# An antibody Fv against general stress protein CsbD

The starting design was an antibody Fv with no reliably predicted position on its target, general stress protein CsbD from Bacteroidota.

Starting design: VH: QVQLVESGGGVVQPGRSLRLSCAASGFTFSRSYFHWVRQAPGKGLEWVALILFDGSNKYYADSVKGRFTISRDNSKNTVYLQVNTLRAEDTALYYCARNDFDDSGGNYIILDYWGQGTLVTVSS VL: QSVLTQPPSVSAAPGQMVTISCSGSSSNIGLFPASWYQHLPGTAPKLLIYDDDKRASGIPDRFSGSKSGTSVTLGITGLQTGDEADYYCGTWDRKKQTYVFGGGTKLTVL

Target: MINSTANTAPIKNWNEQKSKLITRFPTLTEADLHYENGKKDEMLAKVQVKLGKTKEELATIIAAL

Co-folded model of the target and the binder:
């Protein structure tokens, strides 16, 4: 029996978070927040550098959105 | 207290270059963004450039793109504006401004402290 | 060709009030917080209002800001002769990926 637990963030949630991130950090672009399937962490690492945030700081900001 | 002191202005011929400097003190330089803003005689403020704190993300007004380069040296607490291929319309008082920002609010791109400016005059 | 539109001038007598409008679009004021700057002759510009309606440190409460749609407004009450200056709105523009100022408003206190 395949376990049906949701272990990925809903696509709707990331699109919502993208919009809020751009509003909060105006120098971010849609391109900065785009990622290929399985490469979200790589995208977030580049965002960390651009915003001057640690991984933990950025995760906290995103969670609070 | 926060201080921003611009220097490097002067009278130059068209097509020449200058390097403007902005020396900063009284705050944590490495955690701030910086802007350059200019005001031509009898005109309003014109935003010129922005540099983020890591020095690799830069933004320019269309009027200067390709001719001006903003940079920063965090070890010297100094922001620079290299102004190349100068034209008569680049004549202006050039201000440096700090951008301190707060992740909790909506004031992420602001010019909260300004220097006194340095004058660039482009004449033949 | 400022992206943000302000009246070129306003005037009023000491003790009166004025408002200064700043009209933008959905790519700037409609999306990002705006600020107001005061530029007194012979001095550096100074931040007055940030985040649409918040006063910067040391700014008296007779200065106020508000936003409606894609426009922001600076209000100044109890006008003093020392308020005579140029006033600029400013914000980020997403399409241009630049900061933008209004054309400026010269306040004369008569």

All structures, and all gains, losses and neutral effects, were computed rather than measured. HC and LC mark the binder's heavy and light chains, and numbering runs sequentially along each chain instead of following an antibody scheme.

## CDR-H3 and its neighbouring loops

Step 1 changed HC Phe53 to Asp, HC Tyr108 to Trp and LC Phe32 to Tyr, and gave a poorer predicted binder. Neither this variant nor its parent could be placed with confidence, so no contacts explained the decline. The starting design was kept.

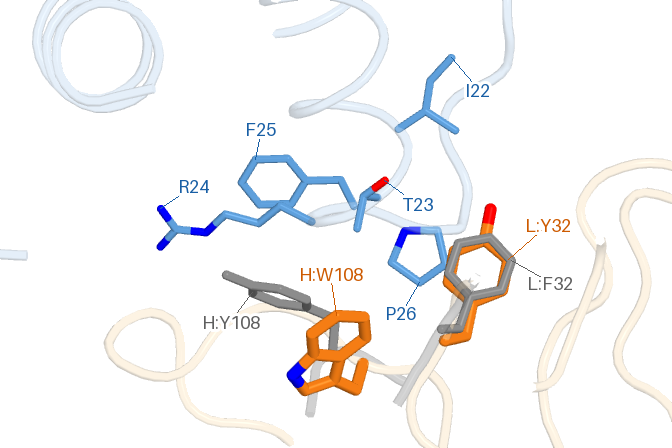
HC Tyr108 to Trp and LC Phe32 to Tyr, with old side chains in gray, new ones in orange and target Ile22 through Pro26 in blue. Only one of the repeated predictions is pictured each time, with dashes for its possible hydrogen bonds; only those that persist from model to model count as bonds in the text.

In step 2, HC Asn107 to Gln was predicted to strengthen binding greatly. The Fv now had a defined position, in which this CDR-H3 residue hydrogen-bonded backbone to backbone with target Arg24. It also lay against target Phe25 and Leu51 and hydrogen-bonded to the latter's backbone. Glutamine carries the same amide as asparagine one methylene further out, and that reach probably helped it bridge these separate stretches of the target. This became the best design so far.

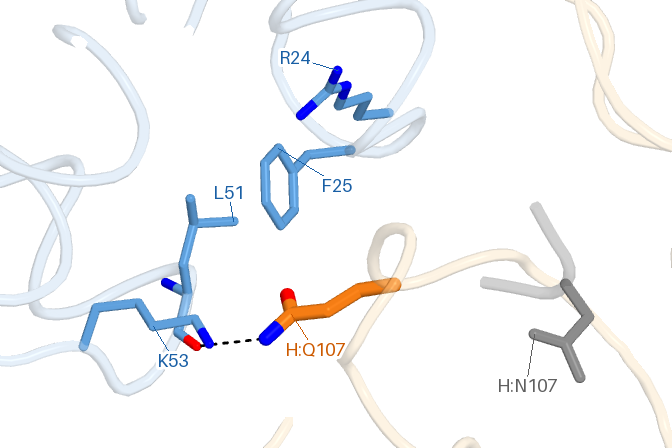
HC Asn107 to Gln among target Arg24, Phe25, Leu51 and Lys53, with the old binder laid onto the new pose.

Step 3 combined HC Asp100 to Thr, LC Lys95 to Asn and LC Tyr99 to Phe, leaving predicted affinity about the same. None of these CDR-H3 and CDR-L3 positions held a lasting target contact before or after. Elsewhere, HC Gln107 shifted from target Leu51 toward Pro26 and Thr27, and HC Tyr108 left target Arg24. The gains and losses may have balanced, and the mutations were not kept.

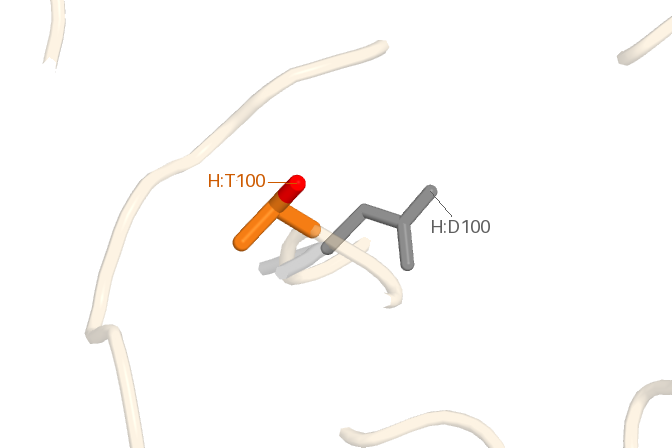
HC Asp100 to Thr, with no target residue near enough to draw.

## The light-chain edge and the CDR-H3 tip

With HC Arg31 to Lys, HC Tyr59 to Asn and LC Phe32 to Pro in step 4, predicted affinity decreased. In CDR-L1, LC Phe32 had covered target Ile22, Thr23 and Pro26. In CDR-H2, HC Tyr59 had rested on target Thr27 and hydrogen-bonded to its backbone and to target Lys50. HC Arg31 had only grazed target Gly52. None of the replacements kept a steady contact. Removing the aromatic rings was the likely cost, though their effects could not be separated, and the set was dropped.

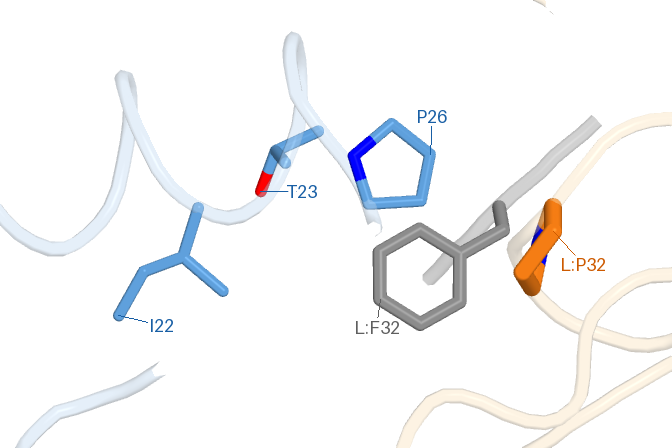
LC Phe32 to Pro beside target Ile22, Thr23 and Pro26.

Step 5 introduced HC Gly106 to Pro, LC Leu31 to Lys and LC Arg94 to Tyr, and produced a better predicted binder. HC Pro106 settled against target Arg24, which glycine had only brushed, and may also have stiffened CDR-H3. LC Tyr94 kept the arginine's packing with target Ile22 but gave up its salt bridge to target Glu30. LC Lys31 stayed peripheral, skimming target Ser19, Ile22 and Thr23.

Meanwhile, HC Asp103 exchanged its salt bridge with target Lys53 for a hydrogen bond from its own backbone. These charge pairs therefore seemed dispensable, although no single mutation could be credited with the gain. All three were carried forward.

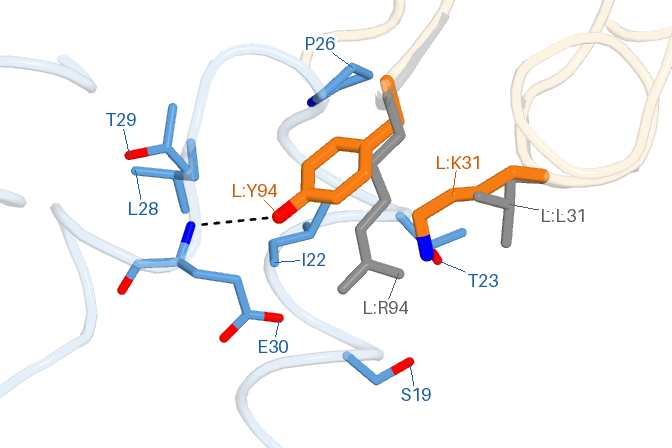
LC Arg94 to Tyr and LC Leu31 to Lys near target Ser19, Ile22, Thr23 and Glu30.

HC Asp103 to Glu, in step 6, made essentially no difference to predicted binding. Both residues reached target Lys53 through the binder's backbone, so a longer acidic side chain presumably had little to add. Aspartate was retained.

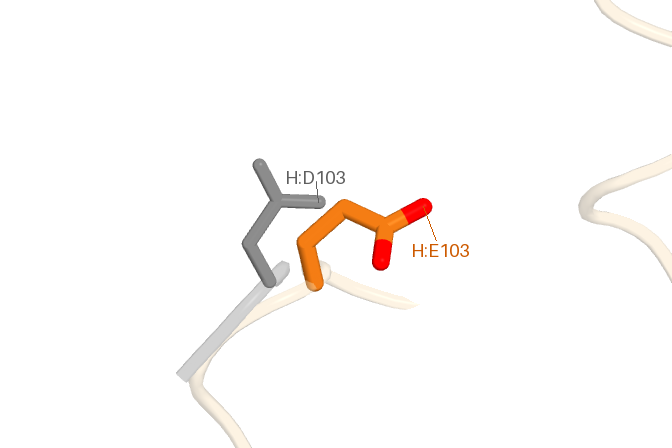
HC Asp103 to Glu, with no target residue within drawing distance.

Step 7 changed HC Tyr33 to Arg, HC Ile109 to Phe and LC Lys31 to Phe, which was predicted to impair binding severely. HC Ile109 had sat against target Pro26, while the other two residues had made only glancing contacts. The variant could no longer be placed reliably. Crowding at target Pro26 was one possible cause, but there were no new contacts to confirm it. The step 5 design remained the best so far.

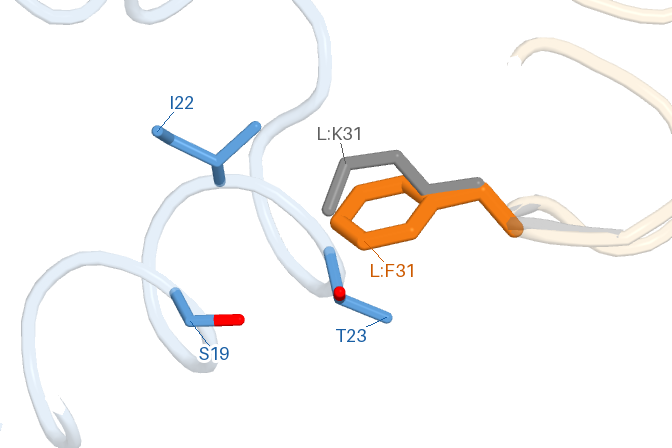
LC Lys31 to Phe near target Ser19, Ile22 and Thr23, with the variant laid onto the earlier design's pose.

## The heavy chain across target Thr27 and Leu51

Step 8, comprising HC Tyr33 to Trp, HC Phe53 to Asn and HC Tyr59 to Phe, yielded a much poorer predicted binder. HC Trp33 gained packing with target Thr27, but HC Asn53 lost the phenylalanine's hold on target Leu51 and Gly52. HC Phe59 stayed on target Thr27 yet, lacking a hydroxyl, no longer hydrogen-bonded to it or to target Lys50. The CDR-H2 losses plausibly outweighed the new packing, and the variant was discarded.

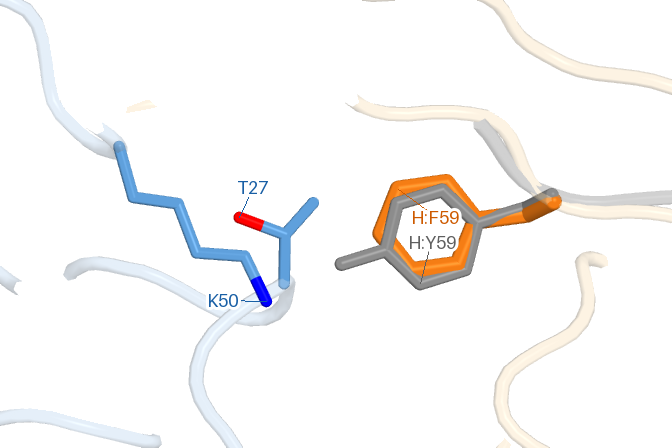
HC Tyr59 to Phe beside target Thr27 and Lys50.

In step 9, HC Gly105 to Arg alone was predicted to weaken binding. Glycine had lightly touched target Arg24 and Phe25. Arginine found no stable partner, and the hydrogen bond between HC Asp103 and target Lys53 disappeared. The loop may need glycine's conformational freedom here, or a positive charge may be unwelcome near target Arg24. Glycine stayed.

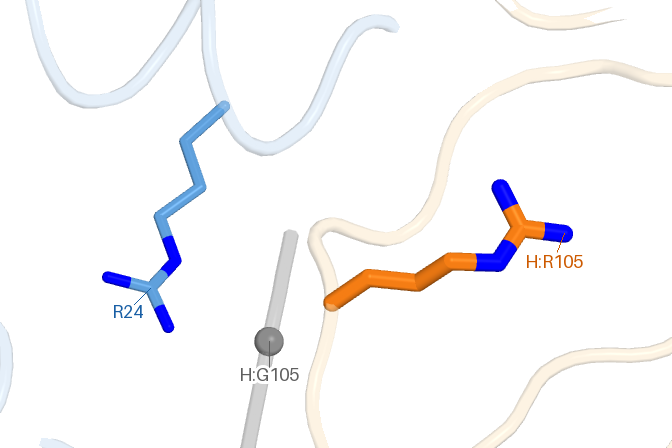
HC Gly105 to Arg next to target Arg24.

Step 10 brought HC Phe53 to Gly, HC Asp54 to Leu and HC Gln107 to Leu, and predicted affinity fell sharply. HC Leu107 preserved the backbone bond to target Arg24 and the packing with target Phe25, but neither packed against nor hydrogen-bonded to target Leu51. Removing the HC Phe53 ring uncovered that same leucine further.

New contacts, including HC Leu54 on target Val49 and Gly52 and a salt bridge from HC Arg31 to target Glu57, did not make up the difference. HC Asp103 also came close to the like charge of target Glu57. Both that repulsion and the loss of target Leu51 could have contributed, and nothing was kept.

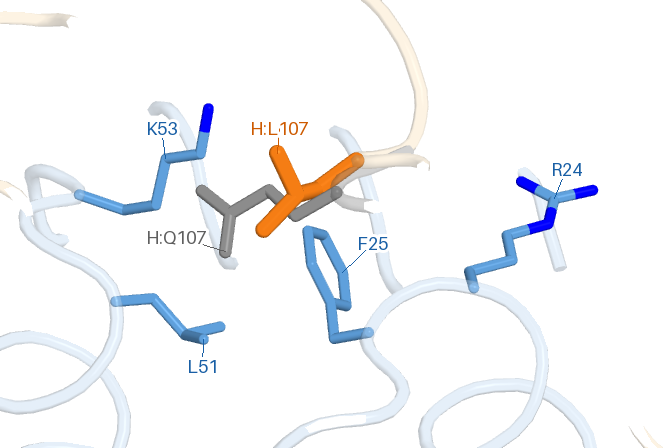
HC Gln107 to Leu among target Arg24, Phe25, Leu51 and Lys53.

For step 11, HC Leu52 to His, HC Tyr59 to Phe and LC Tyr94 to Thr together gave a far poorer predicted binder. HC Leu52 had nestled against target Thr27 and Lys50, the same residues engaged by HC Tyr59, while LC Tyr94 had leaned on target Ile22. The variant had no dependable pose and was rejected. Disturbing both sides of the interface at once may have been too much.

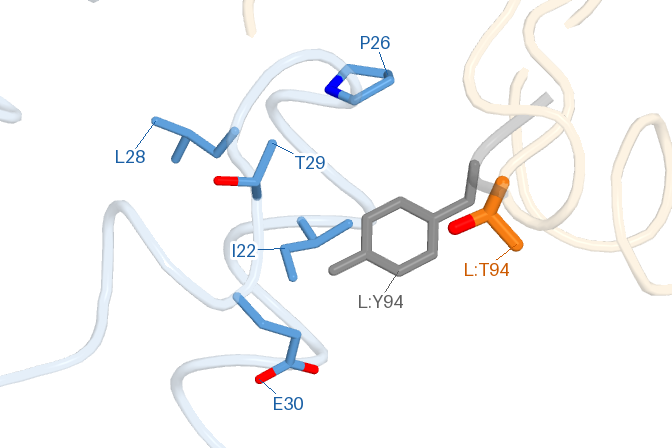
LC Tyr94 to Thr near target Ile22, Pro26, Thr29 and Glu30.

## Around target Pro26 and along the rim

Step 12 changed HC Arg31 to Ser, HC Tyr108 to Leu and LC Lys31 to His, with a large decrease in predicted affinity. HC Ser31 lost the hydrogen bond that the longer arginine made to the target Gly52 backbone in the best design so far. HC Leu108 still met target Pro26 but lost target Arg24, whose long side chain may be better served by a flat ring. LC His31 made the same faint contacts as lysine, which suggested that the heavy-chain mutations mattered more. The set was dropped.

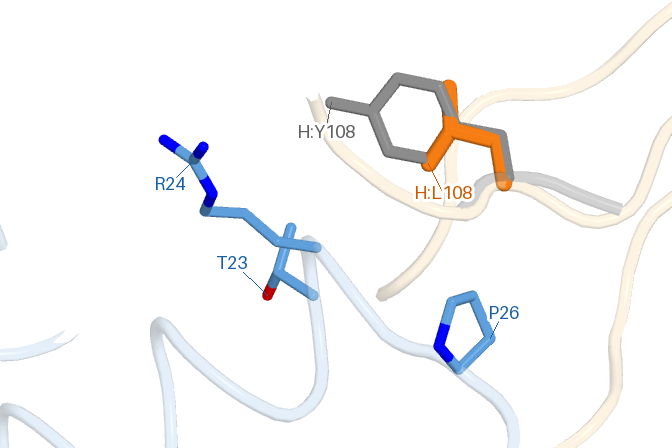
HC Tyr108 to Leu beside target Thr23, Arg24 and Pro26.

HC Leu50 to Tyr, HC Asp54 to Thr and HC Asp103 to Thr, in step 13, were predicted to weaken binding greatly. Contacts at the mutated positions were unchanged and did not explain this. Elsewhere, LC Tyr94 gained target Thr29, but HC Leu52 came off target Thr27, HC Tyr59 lost its bond to that residue's backbone, and HC Gln107 stopped packing with target Leu51. The bulkier HC Tyr50 might have displaced its neighbours. The step 5 design stood.

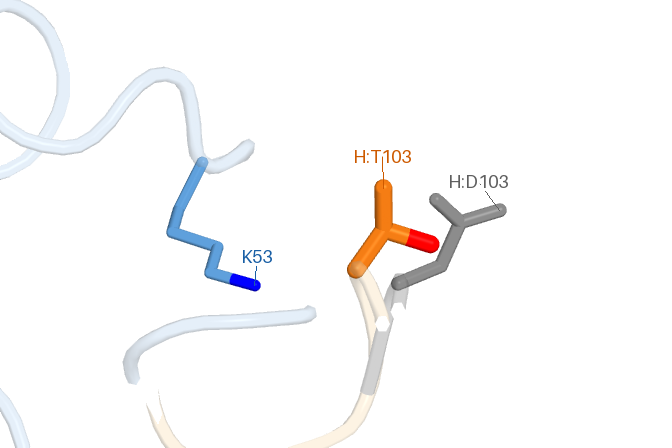
HC Asp103 to Thr beside target Lys53.

Step 14 combined HC Asp54 to Thr, LC Pro33 to Val and LC Lys95 to Asn, and predicted affinity increased. HC Asp54 had grazed target Val49, but none of the new residues contacted the target steadily. LC Tyr94 gained packing with target Thr29, and HC Tyr59 lost its bond to the target Thr27 backbone. Both shifts had also occurred in step 13, so the contacts left the gain unexplained. An indirect effect on loop shape was possible. This became the best design so far.

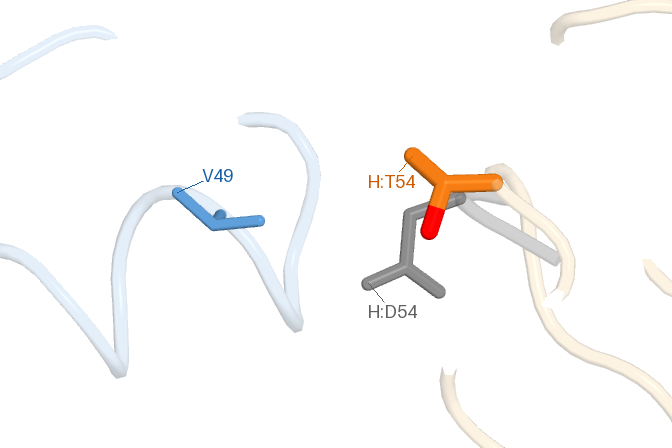
HC Asp54 to Thr near target Val49.

In step 15, HC Leu50 to Glu, HC Tyr108 to Trp and LC Gln97 to Pro were predicted to impair binding heavily. HC Tyr108 had lain against target Arg24, and the other two residues had sat loosely near target Thr27. No reliable pose remained. A partly buried charge, an oversized ring or a constrained CDR-L3 backbone could each have been responsible, and none was adopted.

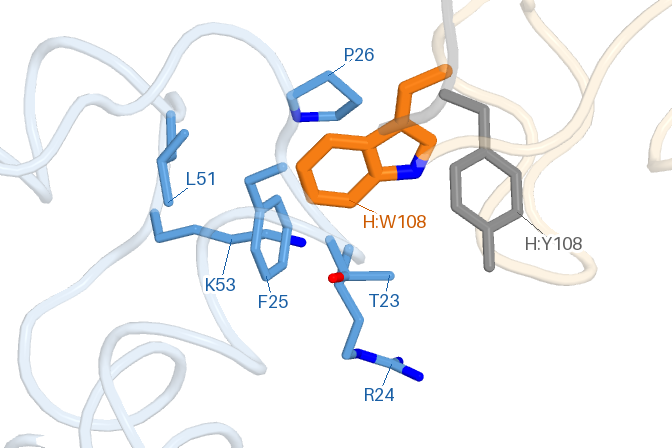
HC Tyr108 to Trp near target Thr23, Arg24, Phe25 and Pro26, with the variant laid onto the earlier design's pose.

## The whole interface

The overall best was the step 14 design, a far better predicted binder than the start, with a confidently modelled interface. It carried HC Asp54 to Thr, Gly106 to Pro and Asn107 to Gln, along with LC Leu31 to Lys, Pro33 to Val, Arg94 to Tyr and Lys95 to Asn.

Final design: VH: QVQLVESGGGVVQPGRSLRLSCAASGFTFSRSYFHWVRQAPGKGLEWVALILFTGSNKYYADSVKGRFTISRDNSKNTVYLQVNTLRAEDTALYYCARNDFDDSGPQYIILDYWGQGTLVTVSS VL: QSVLTQPPSVSAAPGQMVTISCSGSSSNIGKFVASWYQHLPGTAPKLLIYDDDKRASGIPDRFSGSKSGTSVTLGITGLQTGDEADYYCGTWDYNKQTYVFGGGTKLTVL

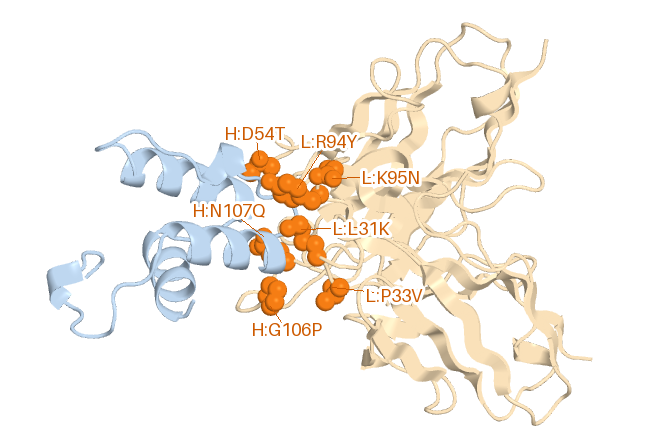
The final complex, with the target in pale blue, the binder in pale orange and side chains that differ from the start as orange spheres.

The predictions favored a binder that spanned target Ile22 to Glu30 and target Lys50 to Lys53 through close packing and hydrogen bonds, many of them to backbone. The clearest preference was for glutamine at HC 107, long enough to lie across target Phe25 and Leu51 while keeping a polar tip. Around it, the best design had glycine at HC 105, proline at HC 106 and tyrosine at HC 108, the last two against target Arg24, and isoleucine at HC 109 on target Pro26.

Aromatic and aliphatic side chains were favored on the flanks, though that evidence came from grouped mutations. HC Leu52, Phe53 and Tyr59 covered target Thr27 and Lys50 to Gly52, while LC Phe32, Tyr94 and the unvaried Trp92 gathered around target Ile22 and Pro26. Salt bridges appeared less important. The predictions argued against arginine at HC 105, and against combinations that stripped the contacting rings, removed the HC Tyr59 hydroxyl, enlarged HC 108 or 109, or put bulk or charge at HC 50.